Target, Thioredoxin-like fold domain-containing protein from Candidatus Verstraetearchaeota archaeon: MSGNVKKVLIEVLGYPEDYACLTAYMWINEIKELLESDFNVEVETRFKDIREFKELSEAPAILVNGHVVMKGLPSEAGYYYEVIYGFLKKSLSTS
Starting binder, a 90-residue minibinder: SDEEFREAVEAAKELTERVAAEAERAIEEGGASREELESKLEILKSIGEYVRELMREAEEEEASNETKFVIADVNAIVFVKYIKLRKAIQ

In silico complex, binder last:
Amino acid sequence: MSGNVKKVLIEVLGYPEDYACLTAYMWINEIKELLESDFNVEVETRFKDIREFKELSEAPAILVNGHVVMKGLPSEAGYYYEVIYGFLKKSLSTS
Amino acid sequence: SDEEFREAVEAAKELTERVAAEAERAIEEGGASREELESKLEILKSIGEYVRELMREAEEEEASNETKFVIADVNAIVFVKYIKLRKAIQ
């Protein structure tokens, strides 16, 4: 039975065509295969307009399965990887 | 200048891809020593440091967003290649 592959949704909330927000989305897409391999999960990534989310004003914002894990653009892609890795290690281990 | 940053980061990208491909080939064919693979890992680490410095310089010189985007792209490419090789050695 192969129906147990977990799925992870990573959303980047930002302003369309903003450099920092587009960079965040690019970095998330470039690291997602590492996360898929690390946790044996399928990662879906989406970009969404942050103006549709009334409770968030700082862009870019990174959400993993609906939880905000980081705000802003760090100096390198590795910070996103480490933060998301840490979140998934905790959240996926509860099953 | 934007042109100088772009040339530098494209060269860094080419070197990254070459070093990573050589490491992958050596692992697939077998016979690569741990020392050889660790040497390639150090090269990738050095390229990453160089690309981060290019971004700091590009920011200080107010390079275009298009140029900074290309540097940021290569930043992530080097990181991914570095992590993949590091994991393969462990």
């Amino acid at each position: 039975m192969s129906g147990n592959v977990k799925k992870v949704l990573i959303e980047v909330l930002g302003y369309p065509e903003d450099y920092a927000c587009l960079t965040a989305y690019m970095w998330i897409n470039e690291i997602k295969e590492l996360l898929e391999s690390d946790f044996n999960v399928e990662v879906e990534t989406r970009f969404k307009d942050i103006r549709e989310f009334k409770e968030l004003s700082e862009a870019p914002a990174i959400l993993v399965n609906g939880h905000v894990v980081m705000k802003g653009l760090p100096s390198e892609a590795g910070y996103y990887y480490e933060v998301i890795y840490g979140f998934l290690k905790k959240s996926l281990s509860t099953s | 200048s934007d042109e100088e940053f772009r040339e530098a980061v494209e060269a860094a990208k080419e070197l990254t891809e070459r070093v990573a491909a050589e490491a992958e080939r050596a692992i697939e064919e077998g016979g690569a020593s741990r020392e050889e693979l660790e040497s390639k890992l150090e090269i990738l680490k050095s390229i990453g440091e160089y690309v981060r410095e290019l971004m700091r310089e590009a920011e200080e010189e107010e390079a275009s967003n298009e140029t900074k985007f290309v540097i940021a792209d290569v930043n992530a490419i080097v990181f991914v290649k570095y992590i993949k090789l590091r994991k393969a050695i462990q």

The site on the target is mostly helical: Tyr19, Leu22, Thr23, Met26, Trp27, Glu30, Ile31, Glu33, Leu34, Asp38, Ala77, Gly78 and Tyr81, plus Glu76 in a loop. It mixes greasy and aromatic surface with several acidic side chains. The binder meets it mainly with its third helix, from Asn65 to Lys87, while Arg52 on the second helix reaches Glu76. All of this is computed: the structures are models, and each verdict on binding comes from a predicted interface score, not an experiment. Each trial is made from the best design so far and compared with it.

Trial 1 is p.Lys87Pro, near the end of the binder's third helix. Owing to p.Lys87Pro, the complex is predicted to weaken by a large margin, so the mutation is dropped. Lys87 forms a salt bridge with the target's Asp38 and a hydrogen bond with its Tyr81; Pro87 has no lasting contact with the target. Proline has neither the charge nor the reach of lysine and fits poorly inside a helix, which probably explains the loss.

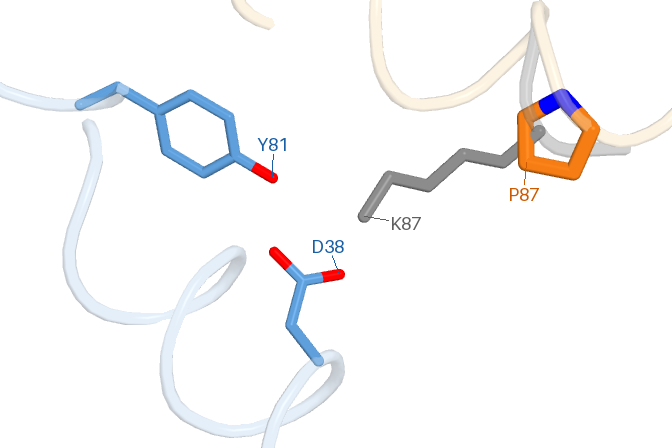
p.Lys87Pro in close-up, with the old side chain gray, the new one orange, and target residues Asp38 and Tyr81 blue. Dashes in these pictures mark polar contacts in a single prediction; some don't hold up in repeat predictions, and the text doesn't count them.

Trial 2 is p.Asp73Glu + p.Val80Thr, both on the third helix. Per the model, binding after the pair, relative to the best design so far, moves neither up nor down, and the design stays as it was. Glu73 still touches the target's Met26 and still sits near Glu30, acid beside acid, just as Asp73 does. Thr80 keeps Val80's contact with Leu34 and adds a hydrogen bond to the backbone of Glu30. The likely reading is that too little changes in character to matter.

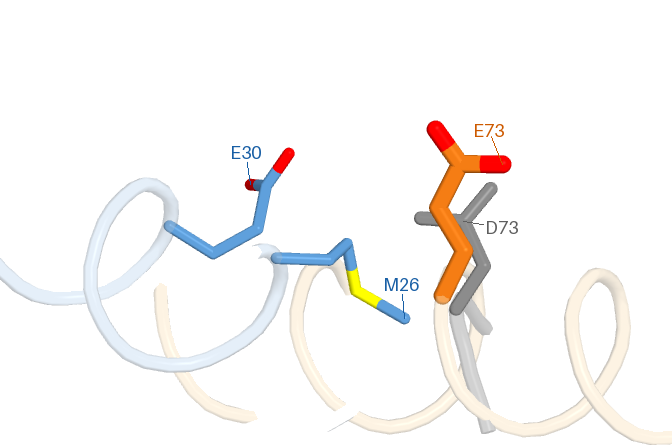
p.Asp73Glu in close-up, with target residues Met26 and Glu30.

Trial 3 is p.Asn65Arg, at the start of the third helix's contact surface. Applied to this binder, p.Asn65Arg is predicted to be neutral for binding the target, and it isn't kept. Asn65 rests against the target's Tyr19. Arg65 gives that up and hydrogen-bonds to the backbone of Glu17 instead, while the binder's Phe69 loses touch with Met26. The gain and the losses may simply offset each other.

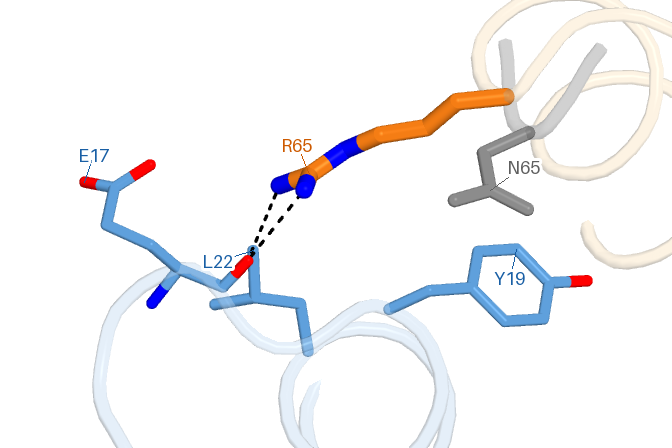
p.Asn65Arg in close-up, with target residues Glu17, Tyr19 and Leu22.

Trial 4 is p.Ala76Ser, in the middle of the third helix. What p.Ala76Ser produces, where the target is concerned, is much weaker predicted binding, so Ala76 stays. On paper little happens: Ser76 touches the target's Trp27 and Glu30, as Ala76 does, and nearby Val80 loses its contact with Leu34. Those contacts don't account for so large a drop. Perhaps the added hydroxyl is unwelcome where a small nonpolar side chain fits.

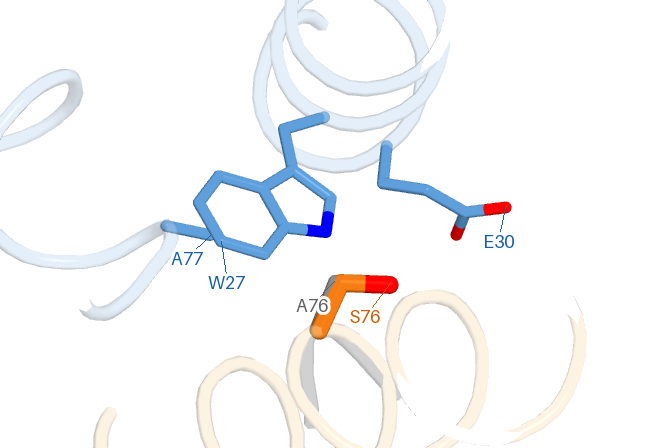
p.Ala76Ser in close-up, with target residues Trp27, Glu30 and Ala77.

Trial 5 is p.Phe5Leu + p.Ile83Met, one on the first helix and one on the third. Owing to this pair, the complex is predicted to strengthen, and both mutations are carried forward. Position 5 has no lasting contact with the target before or after. Ile83 lies against the target's Leu34; Met83 covers Leu34 and Tyr81. Around it, Phe79 picks up Leu34, and Lys84 trades Leu34 for a salt bridge with Glu33. The longer, flexible methionine plausibly helps, but nothing here separates its share from that of Leu5.

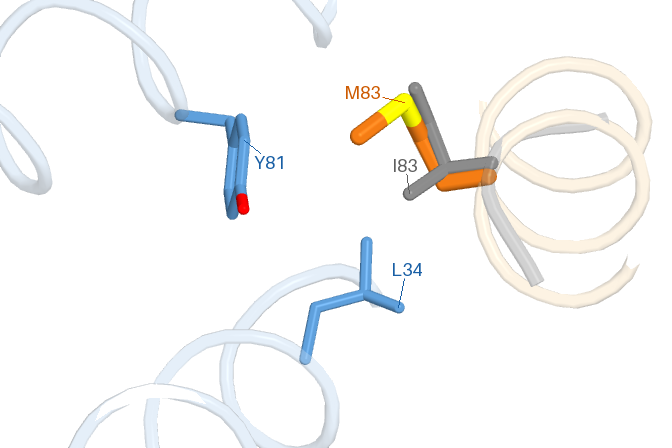
p.Ile83Met in close-up, with target residues Leu34 and Tyr81.

Trial 6 is p.Asn65Val + p.Ile77Tyr, both on the third helix. Per the model, binding after the pair, relative to the best design so far, moves downward, and neither mutation is kept. Val65 only grazes the target's Tyr19, which Asn65 holds properly. Tyr77 is as marginal to Glu30 as Ile77 is, and Val80 loses Leu34. The thinner contact surface fits a weaker prediction, though the two mutations can't be told apart.

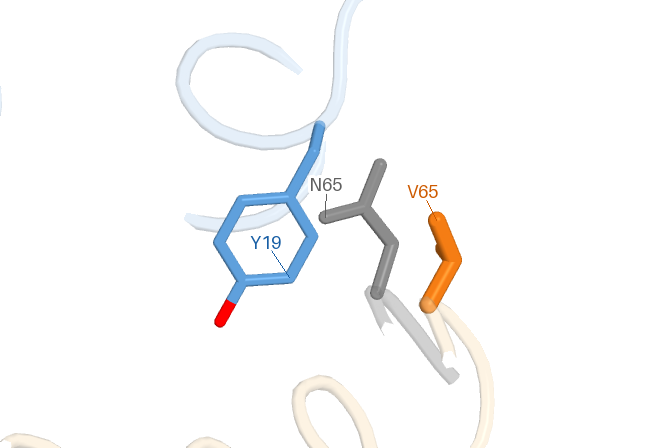
p.Asn65Val in close-up, with target residue Tyr19.

Trial 7 is p.Asp73His, on the third helix facing the target's Glu30. Applied to this binder, p.Asp73His is predicted to be beneficial for binding the target, and it is carried forward. Asp73 touches Met26 but sets its negative charge near that of Glu30. His73 keeps Met26, and now contacts Glu30 and hydrogen-bonds to it. Swapping a repulsion for an attraction is the likely reason, and it agrees with trial 2, where Glu73 keeps the clash of charges and gains nothing.

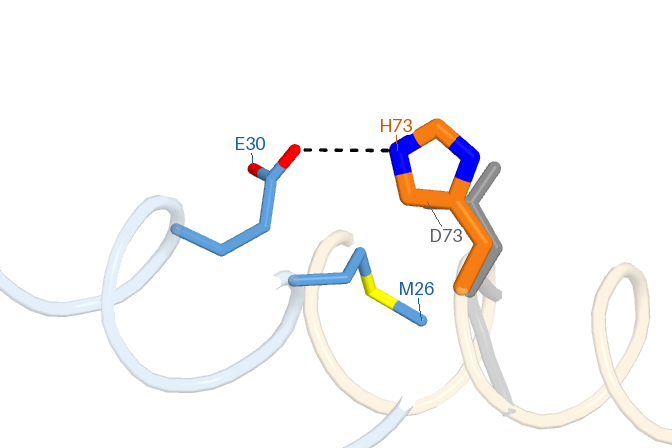
p.Asp73His in close-up, with target residues Met26 and Glu30.

Trial 8 is p.Ile47Leu, on the second helix. What p.Ile47Leu produces, where the target is concerned, is unaltered predicted binding, and Ile47 stays. Neither side chain has a lasting contact with the target, and the two are alike in size and greasiness, so a flat result is unsurprising.

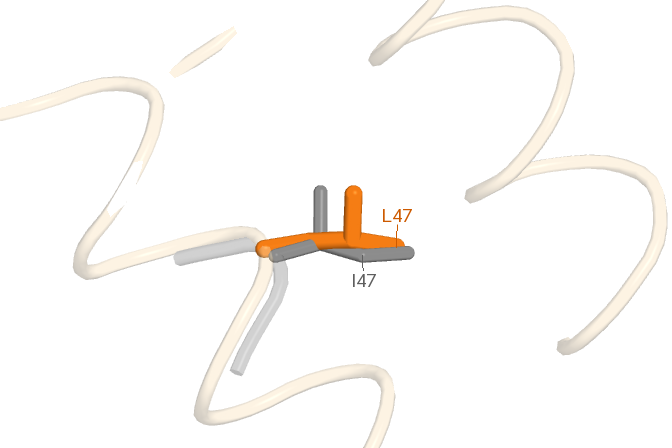
p.Ile47Leu in close-up, with no target residue near enough to be drawn.

Trial 9 is p.Arg52Glu + p.Phe79Glu, on the second and third helices. Owing to this pair, the complex is predicted to weaken by a large margin, and both are dropped. Arg52 has a salt bridge with the target's Glu76; Glu52 has no lasting contact. Phe79 sits among Ile31, Leu34, Gly78 and Tyr81; Glu79 leaves them for Trp27 and the backbone of Ala77. The whole binder shifts in the model. Losing a positive charge beside an acid and an aromatic ring on a greasy patch could each contribute.

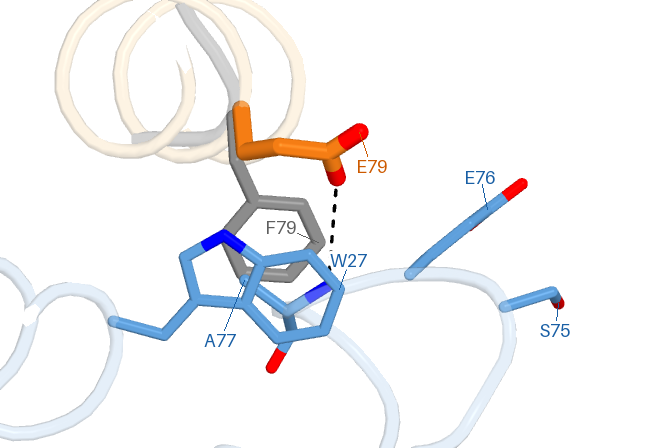
p.Phe79Glu in close-up, the old binder laid onto the new pose, with target residues Trp27, Ser75, Glu76 and Ala77.

Trial 10 is p.Ala76Glu, back in the middle of the third helix. Per the model, binding after p.Ala76Glu, relative to the best design so far, moves sharply downward, so Ala76 stays. Glu76 of the binder actually touches more of the target than Ala76 does: Trp27, Glu30, Ile31 and Ala77, with a hydrogen bond to the backbone of Gly78. But Arg52 loses its contact with the target's Glu76, and Asn75 its hydrogen bond to Ala77. A bulky acid beside the target's Glu30 is probably a poor fit, and the added contacts don't make up for it.

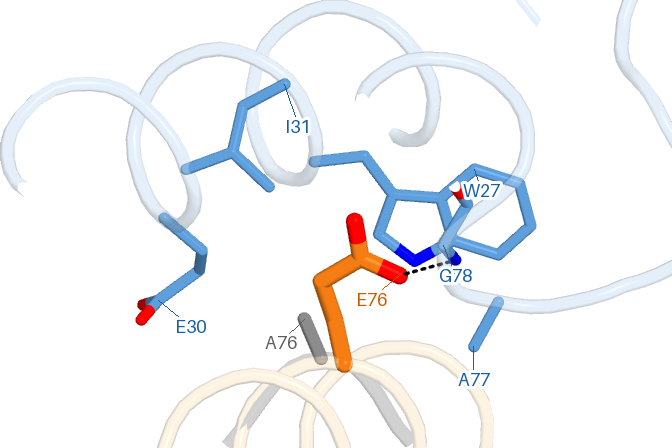
p.Ala76Glu in close-up, with target residues Trp27, Glu30, Ile31, Ala77 and Gly78.

Trial 11 is p.Met83Val, late in the third helix. Applied to this binder, p.Met83Val is predicted to be neutral for binding the target, and Met83 stays. Val83 holds on to the target's Leu34 but no longer reaches Tyr81, and Phe79 loses Leu34 while Lys84 gains it. A greasy side chain against Leu34 may be most of what this position needs.

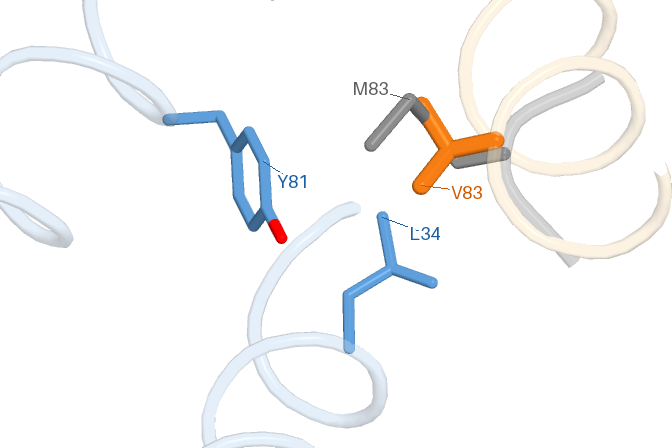
p.Met83Val in close-up, with target residues Leu34 and Tyr81.

Trial 12 is p.Asn75Glu, on the third helix near the target's loop. What p.Asn75Glu produces, where the target is concerned, is tighter predicted binding, and the mutation is carried forward. Asn75 hydrogen-bonds to the backbone of the target's Ala77. Glu75 keeps that bond and also lies against Glu76, an acid beside an acid. That proximity should count against it, so the contacts don't really explain the gain.

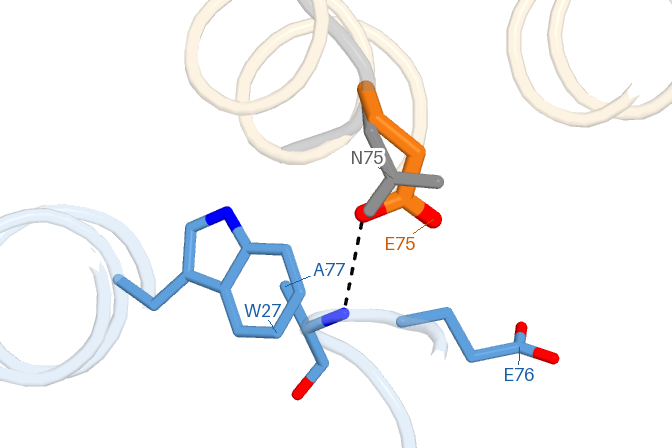
p.Asn75Glu in close-up, with target residues Trp27, Glu76 and Ala77.

Trial 13 is p.Arg52Lys, on the second helix. Owing to p.Arg52Lys, the complex is predicted to stay intact as before, and Arg52 stays. Lys52 keeps both the contact and the salt bridge with the target's Glu76, while Phe69 loses Tyr19. Either positive side chain seems to serve here.

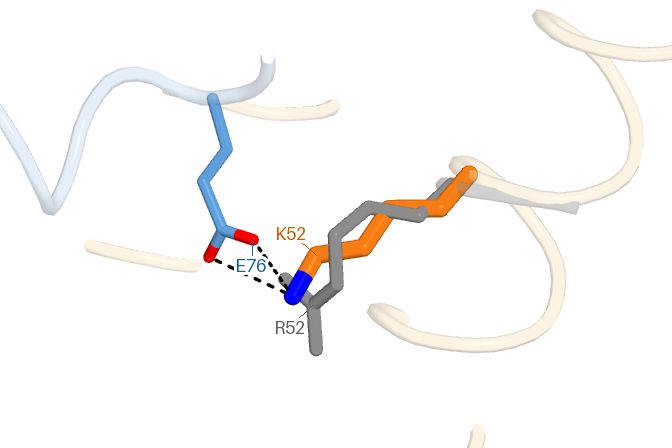
p.Arg52Lys in close-up, with target residue Glu76.

Trial 14 is p.Ala76Tyr + p.Met83Tyr, both on the third helix. Per the model, binding after the pair, relative to the best design so far, moves sharply downward, and both are dropped. The model can't place this binder reliably, so there are no new contacts to interpret. Ala76 sits against the target's Glu30, and Met83 against Leu34 and Tyr81. A large ring in place of Ala76 may well be too big, but the pair doesn't isolate it.

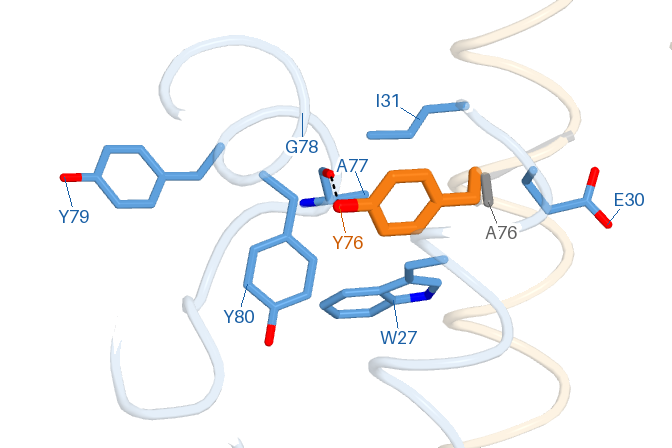
p.Ala76Tyr in close-up, with target residues Trp27, Glu30, Ile31, Ala77, Gly78, Tyr79 and Tyr80.

Trial 15 is p.His73Pro + p.Phe79Glu, again both on the third helix. Applied to this binder, the pair is predicted to be strongly detrimental to binding the target, and neither is kept. Once more the modelled placement is too uncertain to read. What is at stake is His73's hydrogen bond with the target's Glu30 and Phe79's greasy contacts. A helix-breaking proline and a charge in place of an aromatic ring are both plausible causes, and their shares can't be divided.

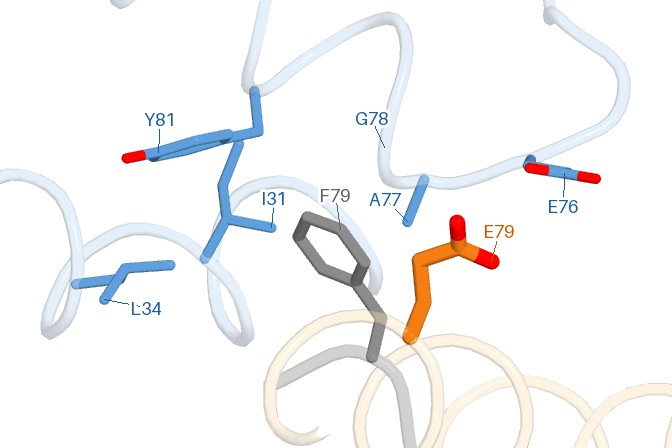
p.Phe79Glu in close-up, with target residues Ile31, Leu34, Glu76, Ala77, Gly78 and Tyr81.

Trial 16 is p.Asn65His + p.Phe79His, at either end of the third helix's contact surface. What this pair produces, where the target is concerned, is much weaker predicted binding, so the design is unchanged. His65 still rests on the target's Tyr19, as Asn65 does. His79 keeps only Gly78, losing Ile31, Leu34 and Tyr81. The smaller, more polar ring at 79 looks the likelier cause, though His65 isn't cleared.

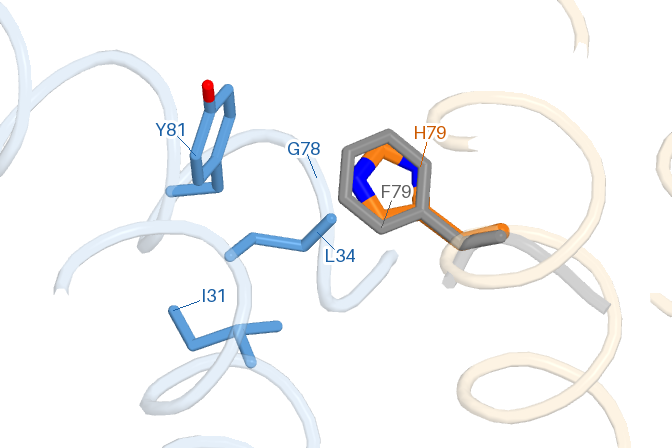
p.Phe79His in close-up, with target residues Ile31, Leu34, Gly78 and Tyr81.

Trial 17 is p.Ile77Val + p.Phe79His, two neighbors on the third helix. Owing to this pair, the complex is predicted to weaken, and neither mutation is kept. Val77 is as marginal to the target's Glu30 as Ile77 is. His79 again keeps Gly78 alone. This again points to position 79, where histidine seems a poor stand-in for phenylalanine on a greasy patch.

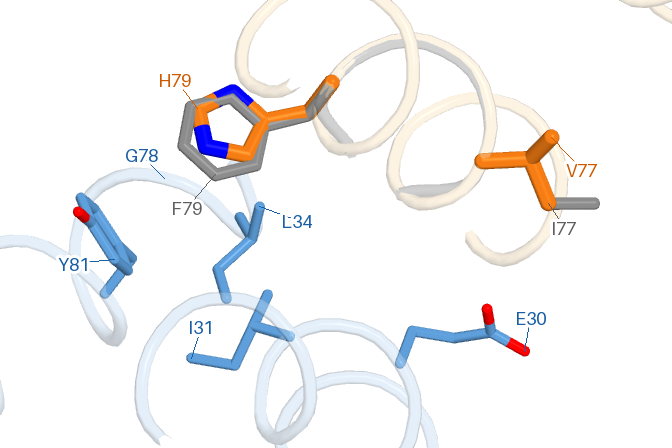
p.Ile77Val + p.Phe79His in close-up, with target residues Glu30, Ile31, Leu34, Gly78 and Tyr81.

Trial 18 is p.Lys87Tyr, at the position tested in trial 1. Per the model, binding after p.Lys87Tyr, relative to the best design so far, moves neither up nor down, and Lys87 stays. Tyr87 gives up the salt bridge with the target's Asp38 but keeps the hydrogen bond with Tyr81. So the salt bridge is probably not essential, and the failure of Pro87 likely has more to it than lost charge.

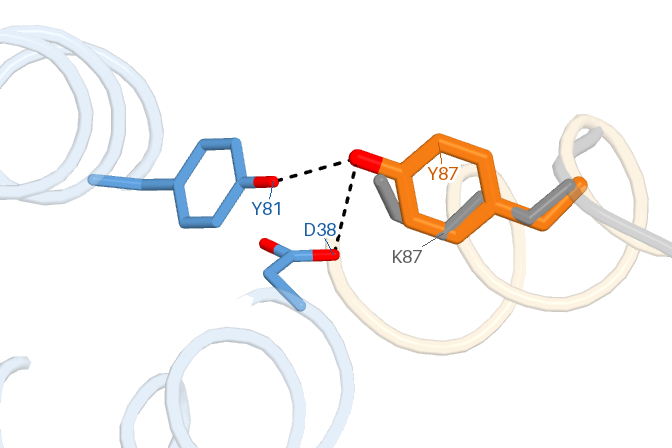
p.Lys87Tyr in close-up, with target residues Asp38 and Tyr81.

Trial 19 is p.Ala72Ile + p.His73Leu, side by side on the third helix. Applied to this binder, the pair is predicted to be strongly detrimental to binding the target, and both are dropped. Ile72 keeps the backbone hydrogen bond to the target's Trp27 and adds contact with Thr23. Leu73 still touches Met26 and Glu30 but can't hydrogen-bond to Glu30, and Lys68 loses Tyr19. The missing polar partner for Glu30 is a likely factor, and the bulkier residue at 72 may be another.

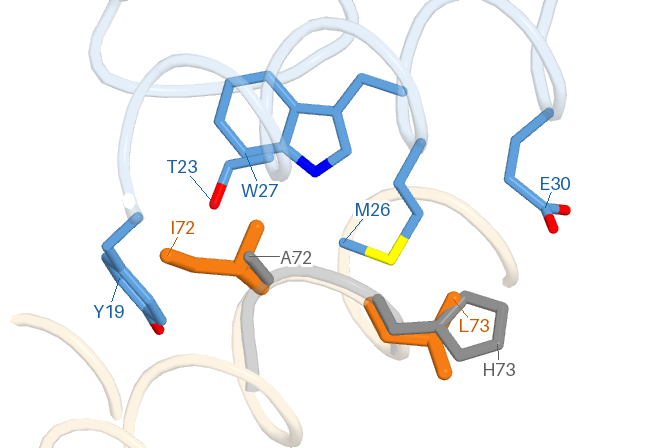
p.Ala72Ile + p.His73Leu in close-up, with target residues Tyr19, Thr23, Met26, Trp27 and Glu30.

The overall best is therefore the design from trial 12, carrying p.Phe5Leu, p.Asp73His, p.Asn75Glu and p.Ile83Met. Its predicted gain over the starting binder is large.

Final design: SDEELREAVEAAKELTERVAAEAERAIEEGGASREELESKLEILKSIGEYVRELMREAEEEEASNETKFVIAHVEAIVFVKYMKLRKAIQ

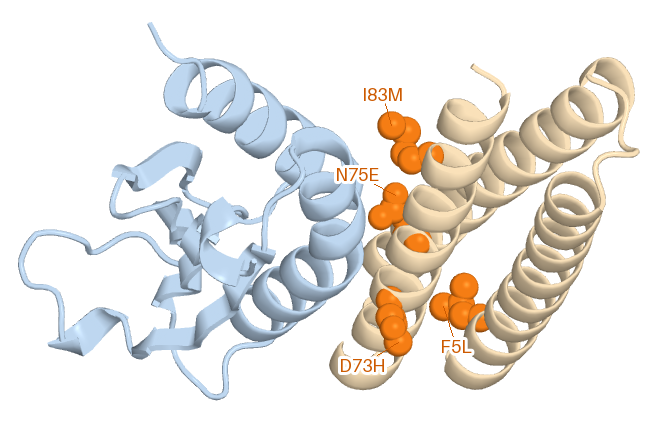
The whole final complex, target pale blue and binder pale orange, with the side chains that differ from the start as orange spheres.

What does this target want from a binder? The predictions favor a helix that lays a greasy face along Tyr19, Leu22, Met26, Ile31, Leu34 and Tyr81 and meets the acids around it with positive or hydrogen-bonding groups. Position 79 wants a large aromatic: Phe79 spans Ile31, Leu34, Gly78 and Tyr81, and every trial replacing it with Glu or His is predicted to lose, though always alongside a second mutation. Position 76 wants to stay a small, nonpolar alanine, since Ser and Glu each fail badly alone, and Tyr fails in a pair. Alanine also looks right at 72, but only one paired trial speaks to that.

Position 73 wants a side chain that can hydrogen-bond to Glu30 without bringing a negative charge: His helps alone, Glu gains nothing, and Leu and Pro appear only in losing pairs. Position 52 wants a positive charge for Glu76, and Arg and Lys do equally well. Position 83 accepts Met or Val against Leu34. Position 87 works as Lys or Tyr, both able to hydrogen-bond to Tyr81, but not as Pro. Position 65 is more forgiving, with Arg as good as Asn. Glu at 75 is favored for reasons the contacts leave open, so it's a result to reuse here rather than a rule to export. Above all, the predictions advise against proline in the contact helix, acids facing Glu30, and polar or charged replacements for Phe79. They also warn against counting contacts: Glu at 76 makes more of them and still fares far worse.